Edits to an antibody Fv against a FeoC-like transcriptional regulator

A tyrosine on a helix, with an arginine beside it and an aspartate one turn away, marked the binding site on this FeoC-like transcriptional regulator from Alphaproteobacteria. The antibody's light chain faced that helix, while its heavy chain covered a neighbouring loop and strand. All structures and effects on binding were computed rather than measured.

Target sequence: MPLMLDLKTHIDAQDSVSVTDLSYRFGISPDAVRGMLQHWIRKGAIEKQIQPLPCGGCTVSNLCSSCSVPSETEYYVPVLAD

Starting Fv: VH: QVQLVQSGAEVKKPGESVKVSCKASGYTFPIRYIHWVRQAPGQGLEWMGWIRTHLGETQYNEKFKGRVTITADKSTSTAYMELSSLRSEDTAVYYCARKSFPFNYWGQGTTVTVSS VL: DIQMTQSPSSLSASVGDRVTITCKASQNIKILLAWYQQKPGKAPKLLISSAFLLQSGVPSRFSGSGSGTDFTLTISSLQPEDFATYFCQQYHSSPRTFGQGTKVEIK

Here is the predicted structure of the unmutated complex.
């Protein structure tokens, strides 16, 4: 459980953190990060969120020449205790 | 919409203290972390420290340790930065920021001028 | 502290030019680097996190690359609204430190 606790501790120390930053910081794959964080999600200690599209549903391929499409990014936030 | 609204400009004399406020508005307070960053005229950005607003835990840049105090009042959704023993080189714009992915919200800045 | 060094300190370019700004860290920061744009009298605006992740609402002409110690911000086709100062910032270690800035002037 040391790595799983280290992930939780790091997320608690940040307002939010992306799955990419966690993967690079701890040297583990994004899928390994997601798998370990499911433990904390089930405990209600952290929450997964996804970055919204910048153009409110604009598709990249053909429609919005002025619209940038962000990388879709998963991030995690600590759940505040009530 | 989360907004960070800071207190107005201050003019101070050397040796005095200044306390800048940063009020969060929107449904997401308490914001867990508020950072303070300053920028002297014509200069780059300098990180001063942060507070975990619900726990009161802080971390300071060693450069400012002993002169800076960061606090928060959960009941008013407001964070504060106090800088003591002001010198002329403390003249700067002071920003509060919520630095978290994917949200990075900055206050409008508070100009503090230290002059004799 | 981790020192962040930007190059160049200023540049002039025309609308439509490709602009490249570099940022060098004194230590390995992996990909834990952000890029900001700051216009006069305004707070910084986050453009890129994780060295390469474009923030929501940032035009696709902005891109970032690099890892370890060497990082690049690129504007593929400079626009009039891109006149600003650009800063890198490492968030690998405390204290969080910024580059000195690169002023981009449009001819």
């Amino acid at each position: 459980m040391p790595l799983m606790l280290d992930l939780k501790t790091h997320i608690d120390a940040q307002d939010s953190v992306s799955v990419t930053d966690l993967s690079y910081r701890f040297g583990i794959s994004p899928d390994a990060v997601r798998g370990m964080l499911q433990h904390w999600i089930r405990k209600g200690a952290i929450e997964k969120q996804i970055q919204p599209l910048p153009c409110g549903g604009c598709t990249v391929s053909n429609l919005c020449s002025s619209c940038s499409v962000p990388s879709e990014t998963e991030y995690y936030v600590p759940v505040l205790a009530d | 919409q989360v907004q960070l609204v800071q207190s107005g400009a201050e003019v101070k004399k050397p040796g005095e203290s200044v306390k800048v406020s940063c009020k969060a508005s929107g449904y997401t307070f308490p914001i867990r972390y508020i950072h303070w960053v300053r920028q002297a005229p014509g200069q780059g950005l300098e990180w001063m420290g942060w507070i975990r607003t619900h726990l009161g835990e802080t971390q300071y840049n060693e450069k400012f340790k002993g002169r800076v105090t960061i606090t928060a009042d959960k009941s008013t959704s407001t964070a504060y930065m106090e800088l003591s023993s002001l010198r002329s080189e403390d003249t700067a714009v002071y920003y509060c920021a919520r630095k978290s992915f994917p949200f990075n919200y900055w206050g409008q800045g508070t100009t503090v001028t230290v002059s004799s | 502290d981790i020192q962040m060094t930007q190059s160049p300190s200023s540049l002039s370019a025309s609308v439509g030019d490709r602009v490249t700004i570099t940022c060098k860290a004194s230590q390995n920061i992996k990909i834990l680097l952000a890029w900001y744009q700051q216009k006069p009298g305004k707070a910084p605006k986050l453009l890129i996190s994780s060295a390469f992740l474009l923030q929501s609402g940032v035009p696709s002409r902005f891109s970032g690359s690099g890892s370890g110690t060497d990082f690049t911000l690129t504007i593929s086709s400079l626009q009039p609204e891109d006149f600003a100062t650009y800063f890198c910032q490492q968030y690998h270690s405390s204290p969080r430190t910024f580059g000195q800035g690169t002023k981009v002037e449009i001819k």

Residues were numbered sequentially along each chain. Each variant was made from, and compared with, the best design so far, called the reference.

Variant 1. Heavy-chain Tyr33→Asn replaced a CDR-H1 ring that lay against target Ala13, Gln14 and Asp15 and hydrogen-bonded to the backbone from Asp12 to Gln14. The variant scored far above the starting design and became the reference. In a shifted pose, asparagine kept the Ala13 bond and the Asp15 contact. A small polar side chain probably let this target loop settle more comfortably against the antibody.

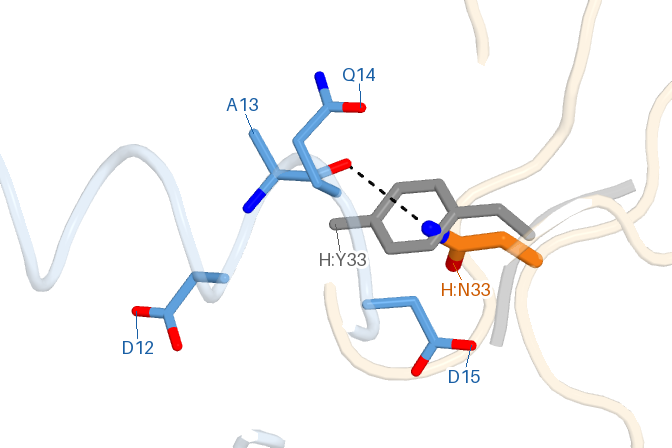
Heavy-chain Tyr33→Asn, with the old side chain gray, the new one orange, and target Asp12, Ala13, Gln14 and Asp15 blue. Throughout, dashed lines are the polar contacts of just the one model drawn; the text follows the consensus of the predictions, so the two can differ.

Variant 2. Heavy-chain Pro30→Thr/light-chain Lys30→Tyr changed a CDR-H1 proline with no lasting target contact and a CDR-L1 lysine that touched target Arg25 and bonded to its backbone. The modelled interface deteriorated sharply. No reliable pose emerged, so altered loop shape could not be distinguished from loss of the lysine as the cause.

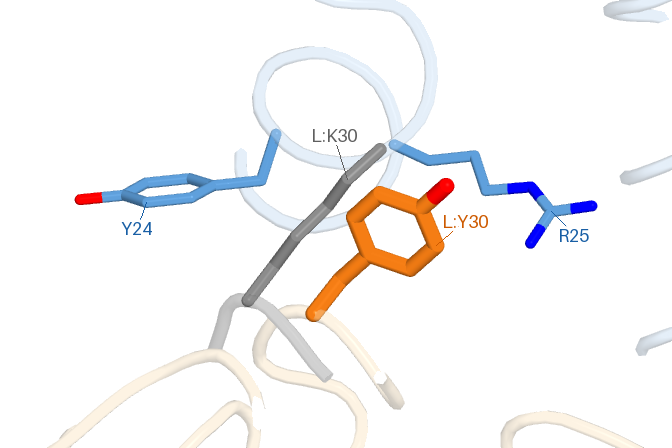
Light-chain Lys30→Tyr beside target Tyr24 and Arg25.

Variant 3. Heavy-chain Pro102→Thr/light-chain Phe52→Arg replaced a CDR-H3 proline resting on target Gln51 and Tyr75 and a CDR-L2 ring resting on target Thr20. This pair scored far below the reference. The antibody could not be placed with confidence; either edit may have removed useful nonpolar packing.

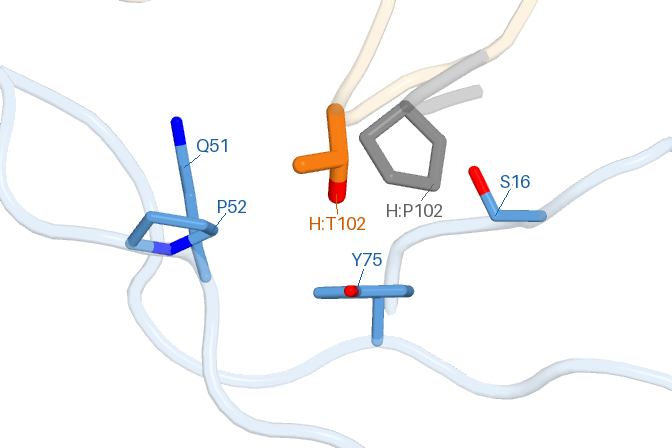
Heavy-chain Pro102→Thr near target Gln51 and Tyr75.

Variant 4. Light-chain Tyr91→Arg exchanged a CDR-L3 tyrosine that both leaned on target Asp21 and hydrogen-bonded to it. The result was expected to be a much weaker binder, and its pose was uncertain. Although arginine can pair with aspartate, its long, flexible side chain apparently could not stand in for a hydroxyl held on a rigid ring.

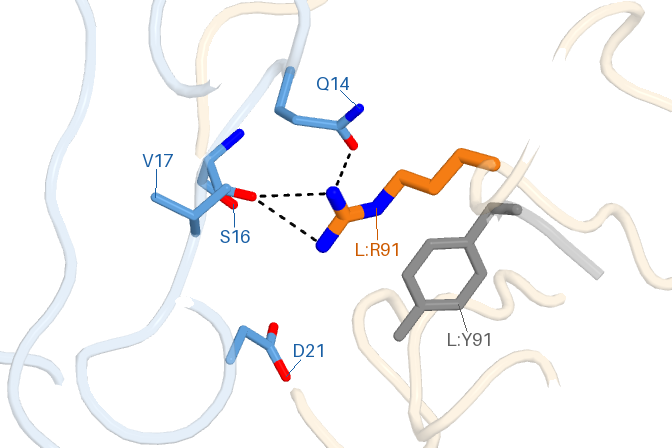
Light-chain Tyr91→Arg with target Gln14, Ser16, Val17 and Asp21.

Variant 5. Light-chain Leu32→Glu/Ser94→Trp altered a CDR-L1 leucine touching target Asp21 and Arg25 and a CDR-L3 serine with no consistent partner. The modelled interface improved, and both edits were carried forward. Glutamate formed a salt bridge with target Arg25, and tryptophan bonded to the backbone of target Ala13. As the pose shifted, heavy-chain Asn33 also gained a hydrogen bond to target Asp15. Better polar pairing was the likely benefit, though neither edit was tested alone.

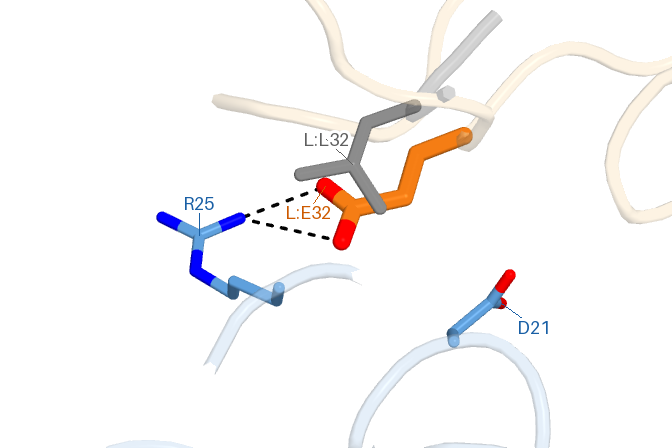
Light-chain Leu32→Glu beside target Asp21 and Arg25.

Variant 6. Heavy-chain Phe101→Ile swapped a CDR-H3 ring that contacted target Ser18 and Asp21. It scored about level with the reference and was not kept. Isoleucine touched target Ser18 and Tyr75, while light-chain Trp94 lost its bond to the target backbone. Hydrophobic bulk seemed sufficient here, even without an aromatic ring.

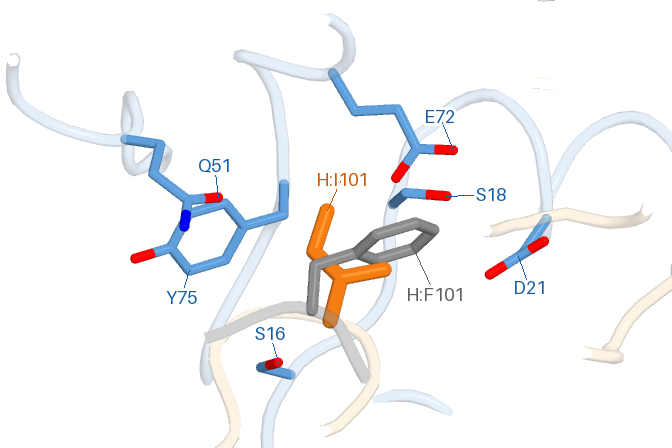
Heavy-chain Phe101→Ile near target Ser18, Asp21 and Tyr75, with the old binder superimposed on the new pose.

Variant 7. Light-chain Ser50→Ala removed a CDR-L2 hydroxyl that hydrogen-bonded to target Asp21. The variant scored far below the reference, with no dependable pose. Because alanine differs from serine only by that hydroxyl, the result suggested that the aspartate needed its hydrogen-bond donor.

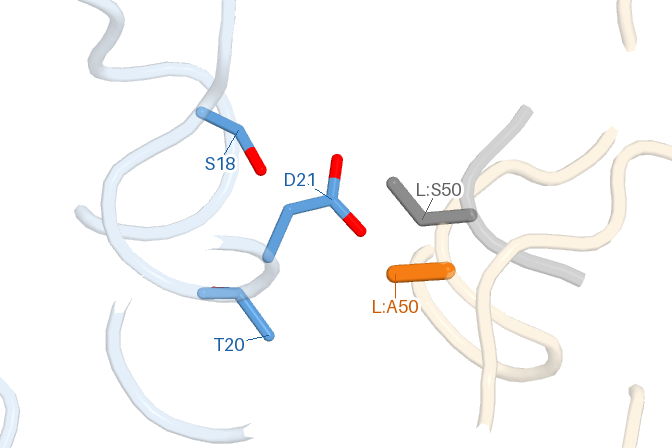
Light-chain Ser50→Ala with target Ser18, Thr20 and Asp21.

Variant 8. Light-chain Phe52→Trp/Tyr91→Phe enlarged a ring that now only grazed target Thr20 and took the hydroxyl from the tyrosine bonded to target Asp21. The modelled interface deteriorated severely, leaving no trustworthy arrangement to inspect. Losing another donor to that aspartate was a plausible cause, but the bulkier tryptophan could also have interfered.

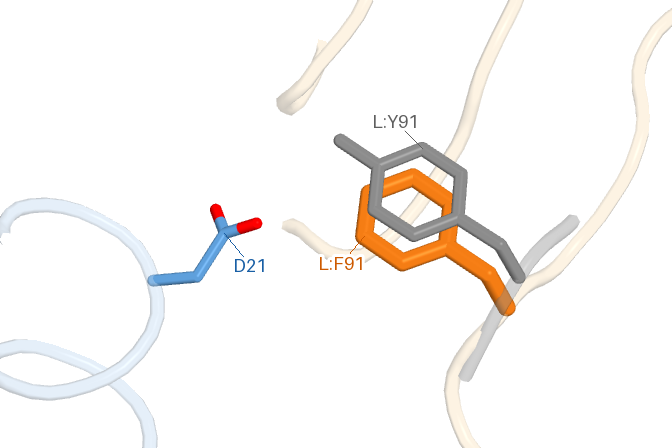
Light-chain Tyr91→Phe beside target Asp21.

Variant 9. Light-chain Leu54→Trp/Tyr91→Asn changed a CDR-L2 leucine that brushed target Pro54, along with the tyrosine partnering target Asp21. A much weaker binder was predicted. The pose moved, tryptophan found no steady partner, and asparagine only skimmed target Gln14. Asparagine was perhaps too short to reach the aspartate, although its effect was not isolated.

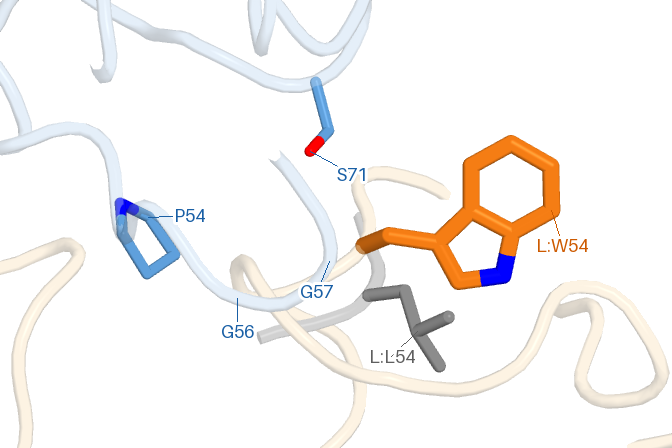
Light-chain Leu54→Trp with target Pro54, Gly56, Gly57 and Ser71.

Variant 10. Heavy-chain Arg52→Phe replaced a CDR-H2 arginine that bonded to the backbone of target Asp12 and formed a salt bridge with target Asp15. It scored far below the reference. In the altered pose, phenylalanine lay against target Leu80 instead. That nonpolar contact apparently did not make up for losing a positively charged donor beside an acidic stretch.

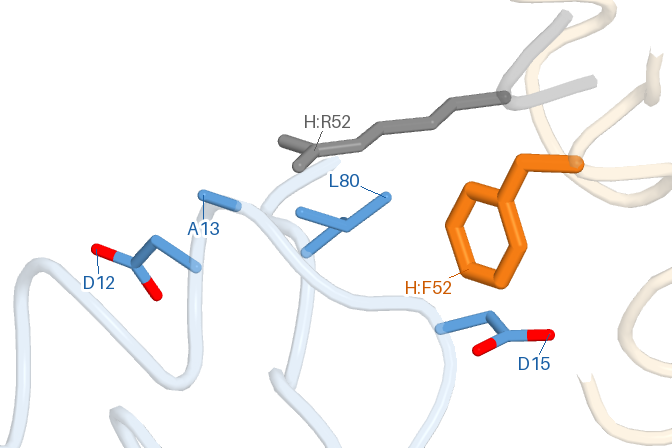
Heavy-chain Arg52→Phe among target Asp12, Ala13, Asp15 and Leu80.

Variant 11. Heavy-chain Trp50→Arg/light-chain Lys30→Glu changed a CDR-H2 tryptophan lying against target Asp15 and the lysine then resting on target Tyr24. The modelled interface deteriorated. Yet both new residues formed salt bridges, arginine with target Asp15 and glutamate with target Arg25, while light-chain His92 lost a hydrogen bond to that same Arg25. The new charge pairs may not have repaid the cost of shedding water and displacing existing contacts.

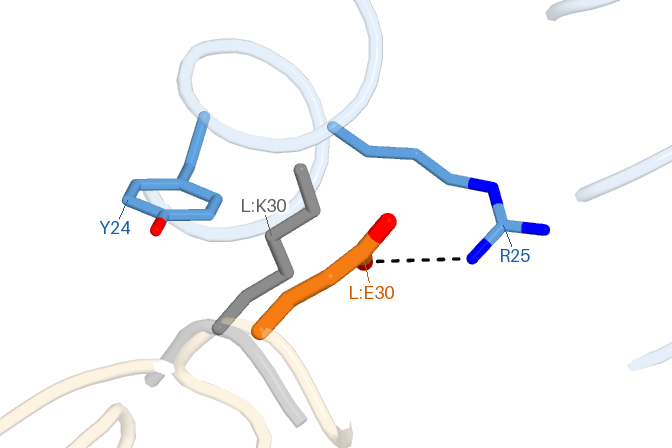
Light-chain Lys30→Glu beside target Tyr24 and Arg25.

Variant 12. Heavy-chain Ile31→Ser/light-chain Ile31→Val shortened a CDR-H1 residue with no stable target contact and a CDR-L1 residue touching target Thr20 and Tyr24. The variant scored above the reference and replaced it. Serine still had no steady partner, and valine kept only the Tyr24 contact. The pose shifted, letting heavy-chain His35 bond to target Asp15 and heavy-chain Trp50 meet target Gln14, while heavy-chain Arg32 left target Val77, Pro78 and Leu80. The gain probably came from this reseating and could not be assigned to either edit.

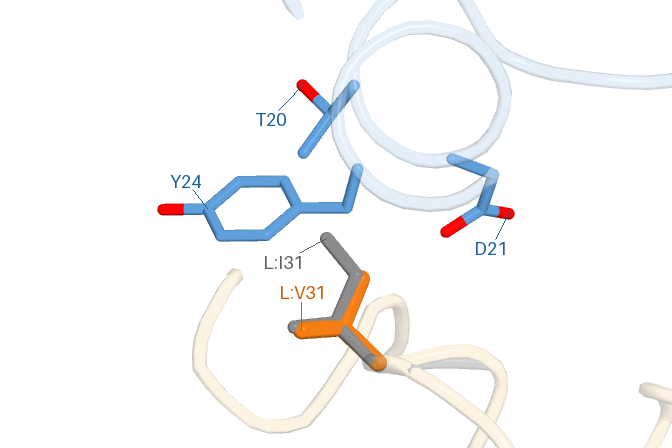
Light-chain Ile31→Val near target Thr20, Asp21 and Tyr24, with the old binder superimposed on the new pose.

Variant 13. Heavy-chain Ser100→Gln lengthened a CDR-H3 residue in marginal contact with target Asp15 and Ser16. Predicted binding was essentially unchanged, and the reference stayed. Glutamine bonded to target Ser16 through its own backbone, so the side chain seemed to matter little.

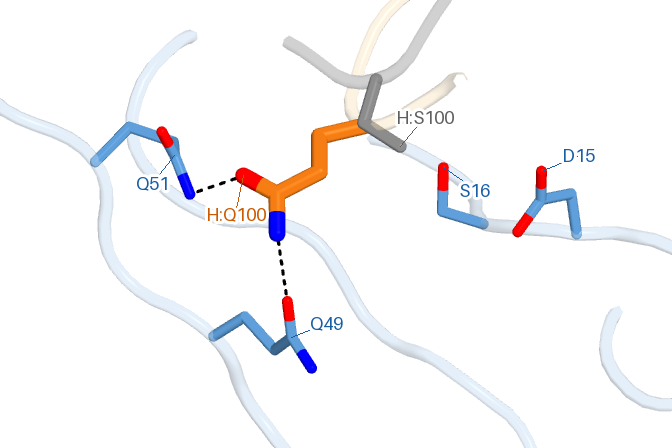
Heavy-chain Ser100→Gln with target Asp15, Ser16, Gln49 and Gln51.

Variant 14. Heavy-chain Phe103→Tyr/light-chain Lys30→Arg changed a CDR-H3 ring with no persistent target contact and the lysine now lying against target Arg25. This variant was expected to be a weaker binder. Tyrosine gained no partner and arginine kept the lysine's contact, although heavy-chain Arg52 lost its bond to the backbone of target Gln14. Contacts at the edited positions did not explain the decline.

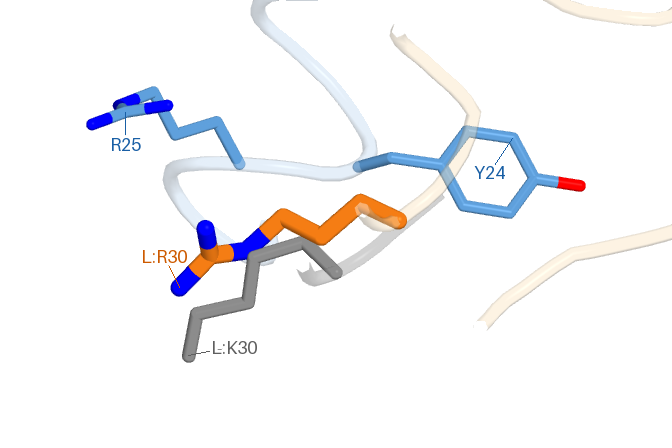
Light-chain Lys30→Arg beside target Tyr24 and Arg25.

Variant 15. Heavy-chain Ser31→Phe/Arg52→Lys replaced a serine with no regular target partner and the arginine bonded to the backbone of target Asp12 and Gln14. The pair scored below the reference. Phenylalanine made no steady contact, lysine kept only the Asp12 bond, and in the shifted pose heavy-chain Asn33 lost its bond to target Asp15. Lysine may have lacked the span of arginine's forked tip, though the added ring could also have contributed.

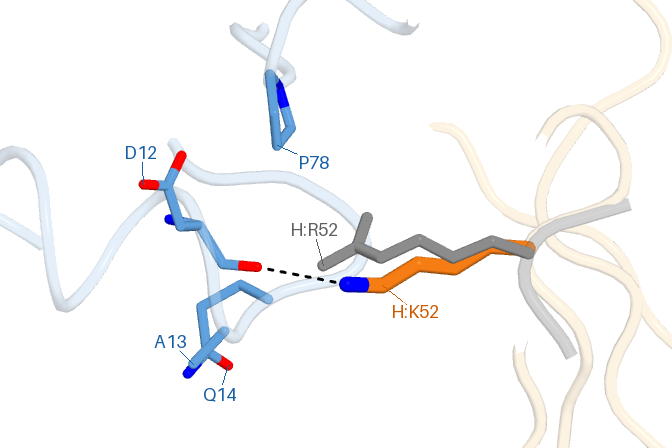
Heavy-chain Arg52→Lys with target Asp12, Ala13, Gln14 and Pro78.

The best design overall was variant 12, carrying heavy-chain Ile31→Ser/Tyr33→Asn and light-chain Ile31→Val/Leu32→Glu/Ser94→Trp. It scored far above the starting design, and its interface was predicted with confidence.

Final Fv: VH: QVQLVQSGAEVKKPGESVKVSCKASGYTFPSRNIHWVRQAPGQGLEWMGWIRTHLGETQYNEKFKGRVTITADKSTSTAYMELSSLRSEDTAVYYCARKSFPFNYWGQGTTVTVSS VL: DIQMTQSPSSLSASVGDRVTITCKASQNIKVELAWYQQKPGKAPKLLISSAFLLQSGVPSRFSGSGSGTDFTLTISSLQPEDFATYFCQQYHSWPRTFGQGTKVEIK

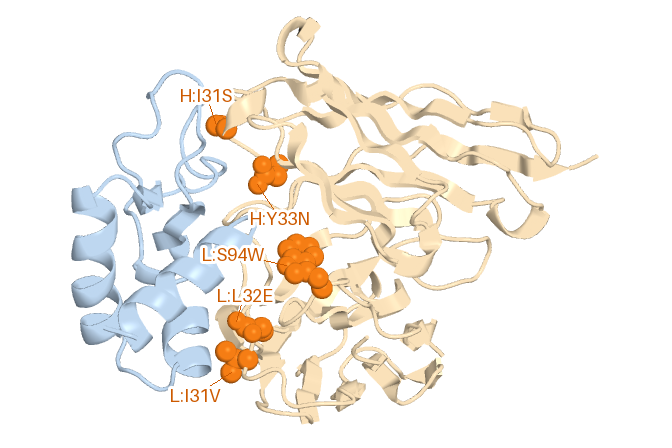
The final complex, with the target pale blue, the binder pale orange, and side chains that differ from the start as orange spheres.

Along the target's helix, the predictions favored hydroxyl donors for target Asp21, supplied by light-chain Ser50 and Tyr91; every variant that changed either scored far lower. Nearby, light-chain Val31 and Phe52 offered nonpolar surfaces to target Tyr24, and the acidic light-chain Glu32 paired with target Arg25, though it was only tested together with light-chain Trp94.

Against target Asp12 to Asp15, the predictions favored a small polar asparagine at heavy-chain position 33 and an arginine at heavy-chain position 52, with heavy-chain His35 and Trp50 alongside. Heavy-chain position 101 accepted either hydrophobic residue tried. The modelling argued against removing donors from the target's aspartates, trading the aromatic contacts of light-chain Tyr91 or heavy-chain Trp50 for charge, and assuming that an extra salt bridge would mean a stronger predicted binder.